# Shaping a nanobody against a bacterial DUF3024 protein

The target is a bacterial protein containing a DUF3024 domain. The site is a largely hydrophobic patch where a helix lies against several strands, with polar side chains around its edge.

Target sequence: MKATLLARTRIVLSADRFAELVLWRLPVPMPGSRHCFQYRLAYIVRGECVLRYDNESGKGDHRHWRGKQFQYAFSSPEQLVADFQQDIVRWNDEDRRS

Starting nanobody (VHH) sequence: EVQLVESGGGVVQPGGSLRLSCAASGFFIISAGMSWVRQAPGKGPEWVSSIRSFDGSTLYADSVKGRFTISRDNSKNTLYLQMNSLRPEDTALYYCAKENYLTGTLEYSSQGTLVTVSS

All structures here are computed, so every effect on binding is a prediction rather than a measurement. Numbering runs sequentially along each chain, with no antibody scheme.

At the start, binder Phe28 sits in a pocket lined by target Ile11, Ala19, Leu21, Val81, Phe84, Gln85 and Ile88. The binder's Ile30 and Asn74 meet the strands, its Ser31 and Tyr101 meet the helix, and its Phe54 spans both. Each variant makes swaps in the baseline, the best nanobody so far, and is compared with it.

## CDR1 and the target helix

What happens with arginine in place of Ser31, which rests against target Val81? The modelled interaction gets much weaker, and no reliable binding arrangement emerges. A long, charged side chain probably fits badly so close to a nonpolar part of the helix.

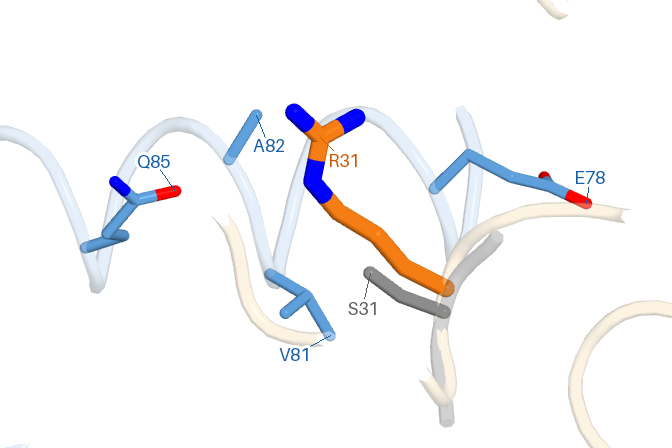
Arginine (orange) in place of Ser31 (gray), with target Glu78, Val81, Ala82 and Gln85 (blue). In every panel, a dashed line is a polar contact in that particular model; a bond that most other predictions lack is treated as absent in the text.

What about alanine in place of Ser31, beside target Val81, plus histidine in place of Tyr101, which touches target Glu78 and hydrogen-bonds to target Gln79? This variant is a better predicted binder and becomes the baseline. Both new residues keep the old contacts. Alanine may suit the nonpolar valine while histidine preserves the hydrogen bond, but neither swap can be credited alone.

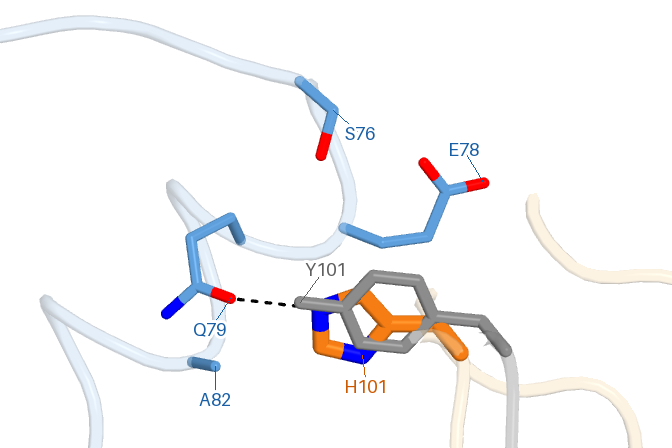
Histidine in place of Tyr101, with target Ser76, Glu78, Gln79 and Ala82.

How does the pocket between helix and strands respond to arginine in place of its occupant, Phe28? The swap is predicted to be severely damaging. The nanobody has no dependable placement, probably because burying a charge among hydrophobic side chains is costly.

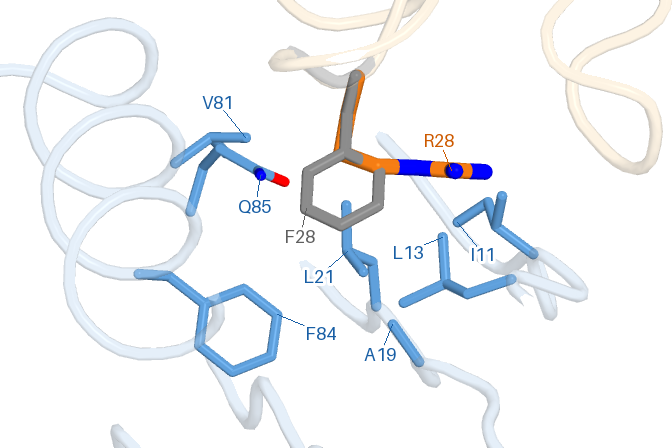
Arginine in place of Phe28, laid onto the earlier pose, with target Ile11, Leu21, Val81 and Phe84.

What does tyrosine do in place of Ala31, which touches target Val81? It underperforms badly in silico. The ring reaches target Val81 and Ala82, and the backbone of binder Gly26 gains a hydrogen bond to target Gln85, but binder Phe28 loses target Ala19. The added bulk may shift the loop and disturb its fit in the pocket.

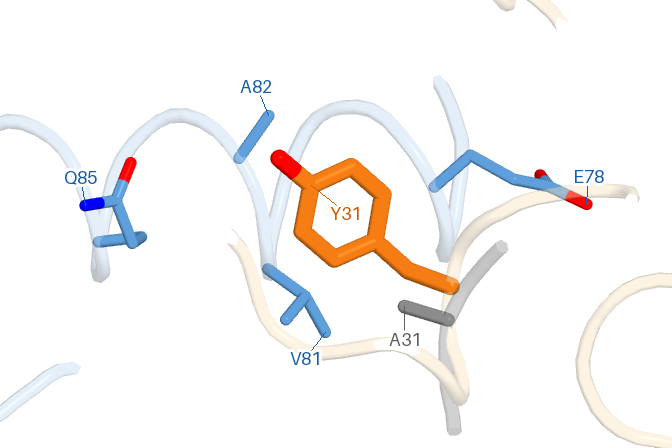
Tyrosine in place of Ala31, with target Glu78, Val81, Ala82 and Gln85.

How does methionine fare in place of Phe28, in the pocket? It is predicted to be tolerated, with no clear change, so the baseline keeps phenylalanine. Methionine retains target Ile11, Leu21, Val81 and Phe84 while losing target Ala19, Gln85 and Ile88. A flexible hydrophobic chain can apparently stand in for the ring.

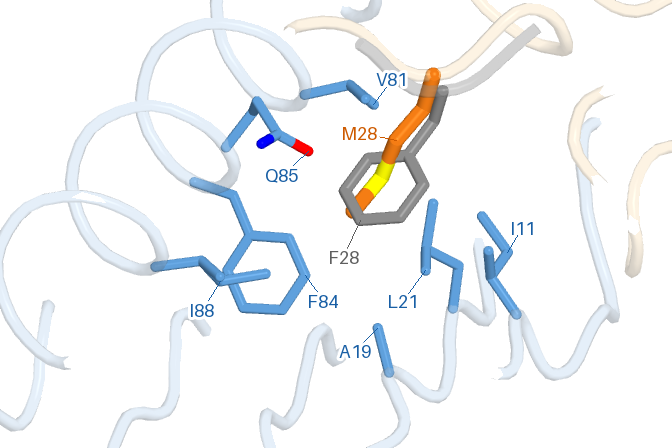
Methionine in place of Phe28, with target Ile11, Leu21, Val81 and Phe84.

## CDR2 and its neighbouring loops

What follows from aspartate in place of Ser53, valine in place of Phe54 and isoleucine in place of Leu102? In the baseline, Ser53 hydrogen-bonds to target Glu78, Phe54 covers target Leu6, Leu23, Pro77 and Glu78, and Leu102 grazes target Gln79. The combination is predicted to diminish binding sharply, and yields no convincing complex. Aspartate may repel the glutamate, and valine may leave the patch underfilled.

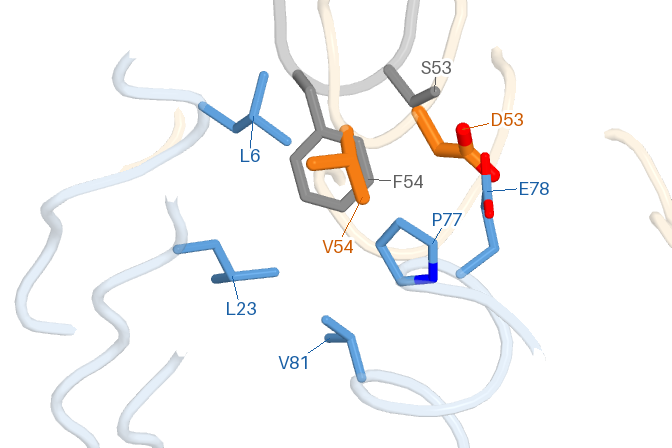
Valine in place of Phe54 and aspartate in place of Ser53, with target Leu6, Leu23, Pro77 and Glu78.

And asparagine in place of Phe27, arginine in place of Ala31 and glutamate in place of Phe54? The old residues respectively brush target Gln85, touch target Val81 and cover the patch around target Leu6. This is a far poorer predicted binder, with no trustworthy docking. Charges facing nonpolar surfaces are a likely cause, and arginine at binder position 31 has already fared badly alone.

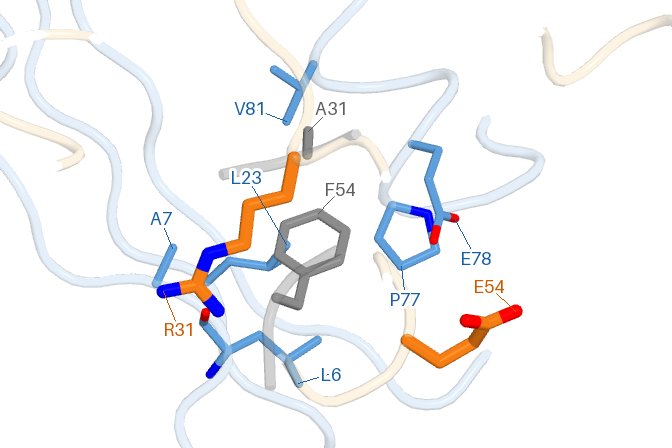
Glutamate in place of Phe54 and arginine in place of Ala31, laid onto the earlier pose, with target Leu6, Leu23, Glu78 and Val81.

What changes with tryptophan in place of Phe54, over target Leu6, Leu23, Pro77 and Glu78? The modelled interaction stays about as strong, and the baseline stands. Tryptophan keeps those contacts, adds target Ala7 and hydrogen-bonds to target Glu78, while binder Ser53 loses its own bond to that glutamate. The gains and the loss may cancel.

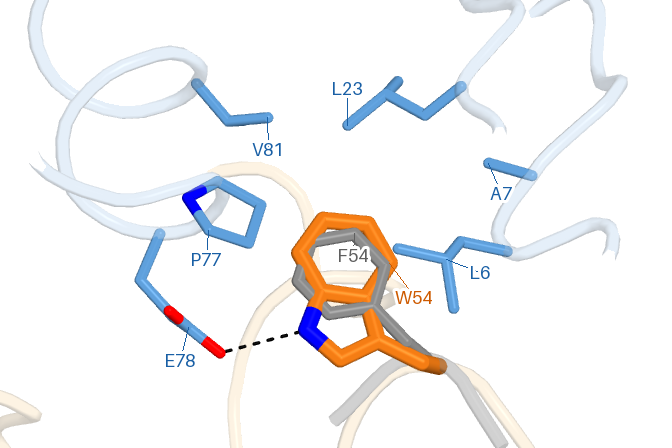
Tryptophan in place of Phe54, with target Leu6, Ala7, Leu23, Pro77 and Glu78.

How do leucine in place of Ile30, histidine in place of Ser53 and asparagine in place of Leu102 work together? The originals respectively touch target Ala7, hydrogen-bond to target Glu78 and skim target Gln79. The variant underperforms in silico. Leucine still meets the alanine, histidine touches the glutamate without the bond, and asparagine makes no lasting contact. Binder Phe28 also loses target Ala19, and binder His101 its bond to target Gln79. The missing hydrogen bonds may contribute to the decline.

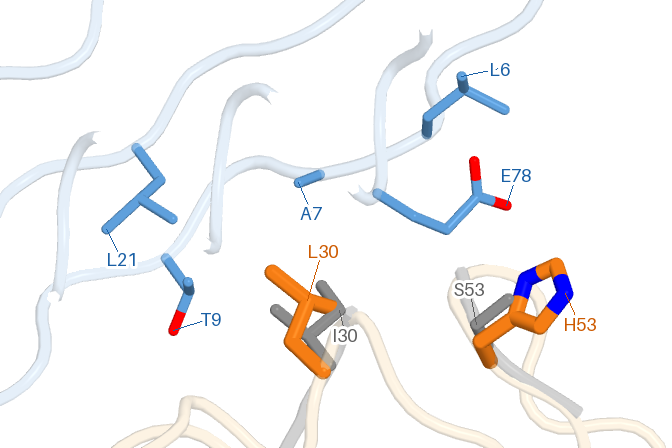
Leucine in place of Ile30 and histidine in place of Ser53, with target Leu6, Ala7 and Glu78.

What comes of arginine in place of Phe28, in the pocket, paired with aspartate in place of Leu102, which lightly contacts target Gln79? The modelled interaction gets far weaker, leaving the nanobody's position uncertain. Arginine does as much alone, so the aspartate's effect cannot be read.

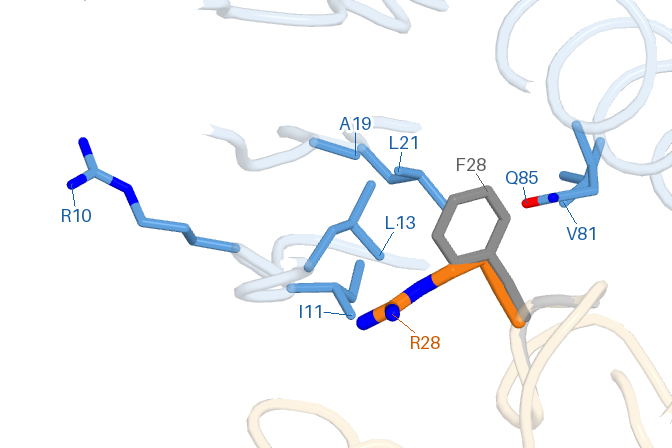
Arginine in place of Phe28, laid onto the earlier pose, with target Ile11, Ala19, Leu21 and Val81.

## The strands and the pocket

Does valine in place of Ile30, which lies against target Ala7, make a difference? It is predicted to boost binding, and Val30 joins the baseline. Valine touches the same alanine, so the contacts do not explain the gain. A side chain one carbon smaller may settle more easily against the strand.

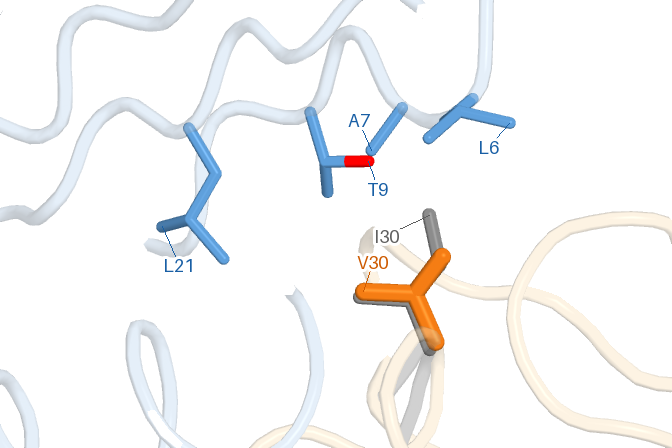
Valine in place of Ile30, with target Leu6, Ala7, Thr9 and Leu21.

What about leucine in place of Gly26, tyrosine in place of Val30 and isoleucine in place of Leu102? Val30 rests on target Ala7, while the other two only graze target Gln85 and Gln79. The set is predicted to be highly damaging, and no credible complex forms. Tyrosine may crowd the strand, or losing glycine may strain the loop.

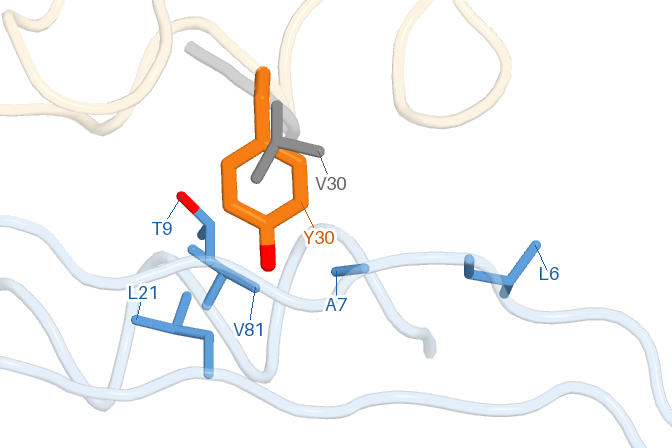
Tyrosine in place of Val30, with target Leu6, Ala7, Thr9 and Leu21.

How does tyrosine behave in place of Phe54, which covers target Leu6, Leu23, Pro77 and Glu78? It makes a much poorer predicted binder. The ring keeps all but the glutamate, binder Ser53 loses its hydrogen bond to that residue, and binder His101 loses target Gln79 altogether. Since the larger tryptophan is tolerated, the likely trouble is where the hydroxyl sits, which may nudge the binder away from the helix.

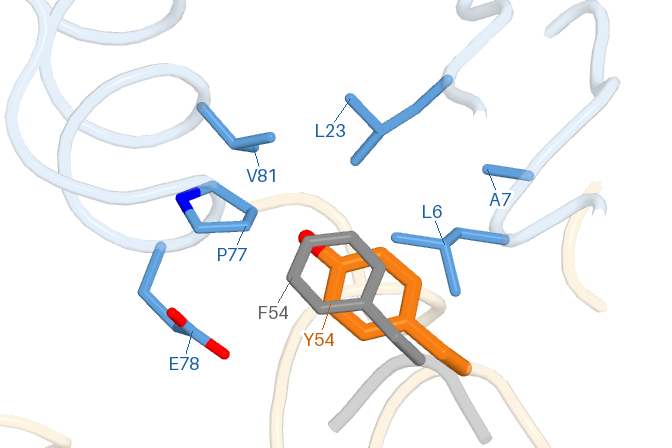
Tyrosine in place of Phe54, with target Leu6, Leu23, Pro77 and Glu78.

What if serine stands in place of Phe28, which spans the pocket from target Ile11 to target Ile88? The swap is predicted to diminish binding greatly, with no well-defined bound position. Small, polar serine presumably leaves the hydrophobic pocket empty.

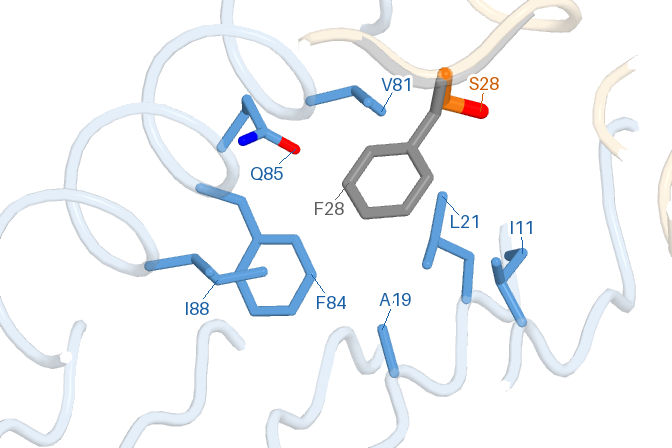
Serine in place of Phe28, laid onto the earlier pose, with target Ile11, Leu21, Phe84 and Ile88.

What results from aspartate in place of Gly26, proline in place of Phe28 and leucine in place of Ser53? The old residues respectively brush target Gln85, fill the pocket and hydrogen-bond to target Glu78. This variant underperforms by a wide margin in silico and cannot be placed reliably. Proline probably underfills the pocket, and leucine's side chain cannot hydrogen-bond, but their effects are not separated.

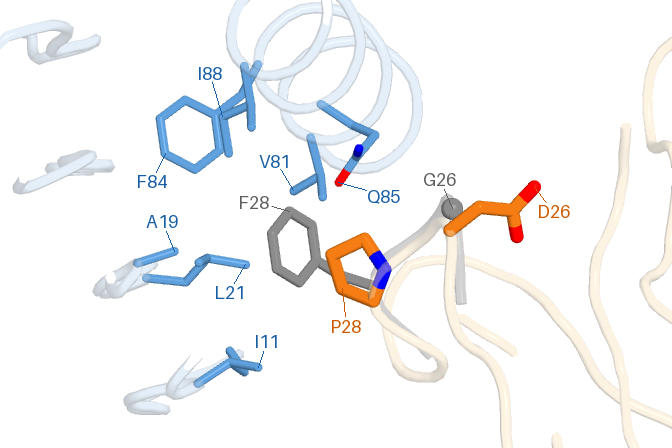
Proline in place of Phe28 and aspartate in place of Gly26, laid onto the earlier pose, with target Ile11, Phe84 and Gln85.

## Around the rim

How does the binder fare with histidine in place of Gly26, threonine in place of Phe27 and valine in place of Ala31? The first two positions skim target Gln85, and the third touches target Val81. The modelled interaction gets much weaker. Those contacts all persist, but binder Val30 loses target Ala7. Branched valine may lift the loop, though the other swaps could also reshape it.

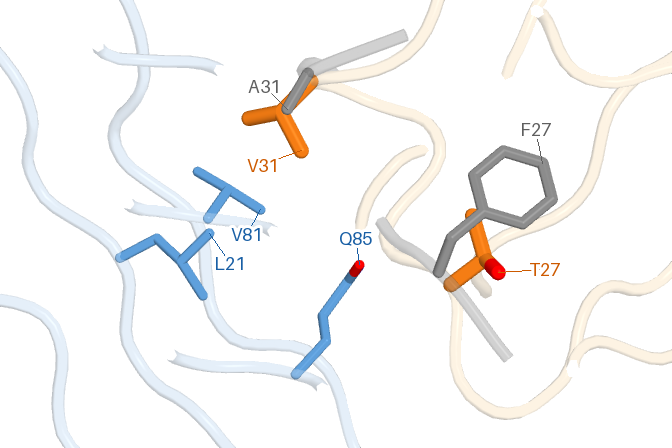
Valine in place of Ala31 and threonine in place of Phe27, with target Leu21, Val81 and Gln85.

And with tryptophan in place of Phe27, isoleucine in place of Phe28 and proline in place of Leu102? Phe28 fills the pocket, while the others lightly contact target Gln85 and Gln79. The result is a far poorer predicted binder. Tryptophan still grazes target Gln85, proline has no stable contact, and isoleucine meets target Ile11, Leu21, Val81 and Phe84. The tolerated methionine has those same partners, so the cause may lie in isoleucine's branched shape or in the other swaps.

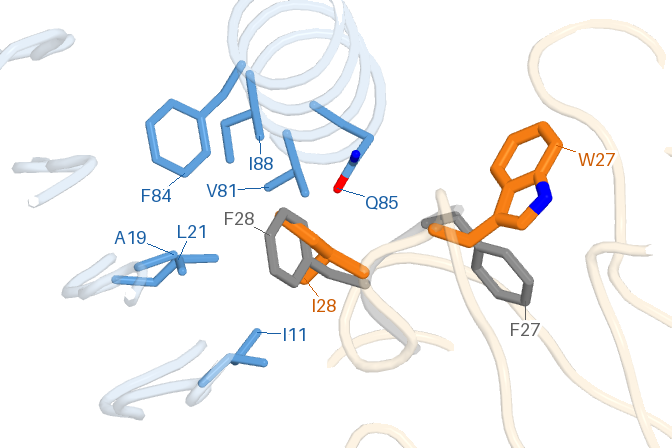
Isoleucine in place of Phe28 and tryptophan in place of Phe27, with target Ile11, Leu21, Phe84 and Gln85.

What is the effect of lysine in place of Arg52, glycine in place of Ser57 and glutamate in place of Thr105? None of the old residues consistently touches the target. Together the swaps are predicted to be advantageous, and all enter the baseline. The new residues make no steady contact either, but binder Asp55 gains a salt bridge to target Arg25. A change in CDR2's shape or local charge pairing may free the aspartate, though no single swap can take the credit.

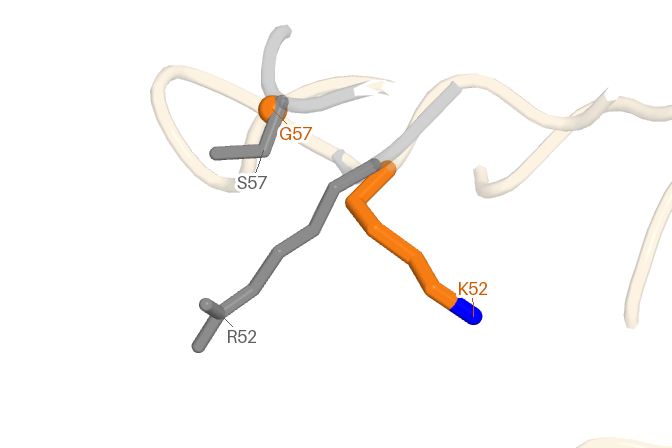
Lysine in place of Arg52 and glycine in place of Ser57, with no target residue near enough to draw.

## The interface as a whole

That last variant is the best design and a far better predicted binder than the start. It carries Val30, Ala31, Lys52, Gly57, His101 and Glu105, and its interface is modelled with confidence.

Final sequence: EVQLVESGGGVVQPGGSLRLSCAASGFFIVAAGMSWVRQAPGKGPEWVSSIKSFDGGTLYADSVKGRFTISRDNSKNTLYLQMNSLRPEDTALYYCAKENHLTGELEYSSQGTLVTVSS

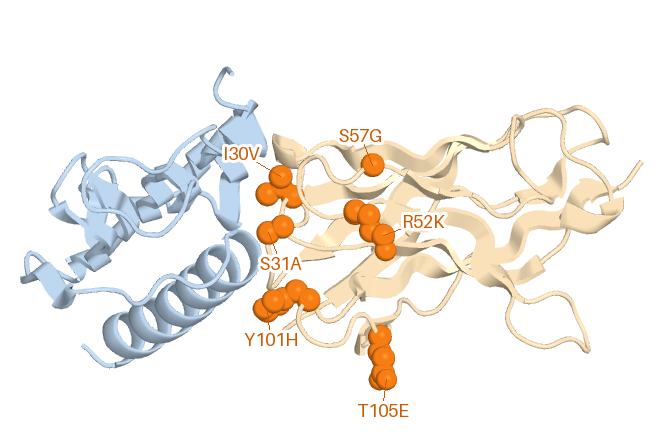
The final complex, with the target pale blue, the binder pale orange and side chains that differ from the start as orange spheres.

The predictions favor an interface built on two hydrophobic binder residues. Position 28 needs phenylalanine or methionine in the pocket around target Ile11, Leu21, Val81 and Phe84. Position 54 needs phenylalanine or tryptophan over target Leu6, Leu23 and Pro77. Nearby, compact side chains do best: valine at binder position 30 against target Ala7, and a residue as small as alanine at 31 against target Val81.

Around this core, the favored design makes hydrogen bonds from binder Ser53 to target Glu78, from binder His101 to target Gln79, and from the backbone of binder Ser75 to target Thr9. Binder Asp55 adds the salt bridge to target Arg25.

In the binder, the predictions argue against arginine or serine at 28, arginine or tyrosine at 31, and tyrosine at 54. Less directly, combined swaps warn against bulk at 30, small or charged residues at 54, and giving up Ser53's hydrogen bond without a replacement.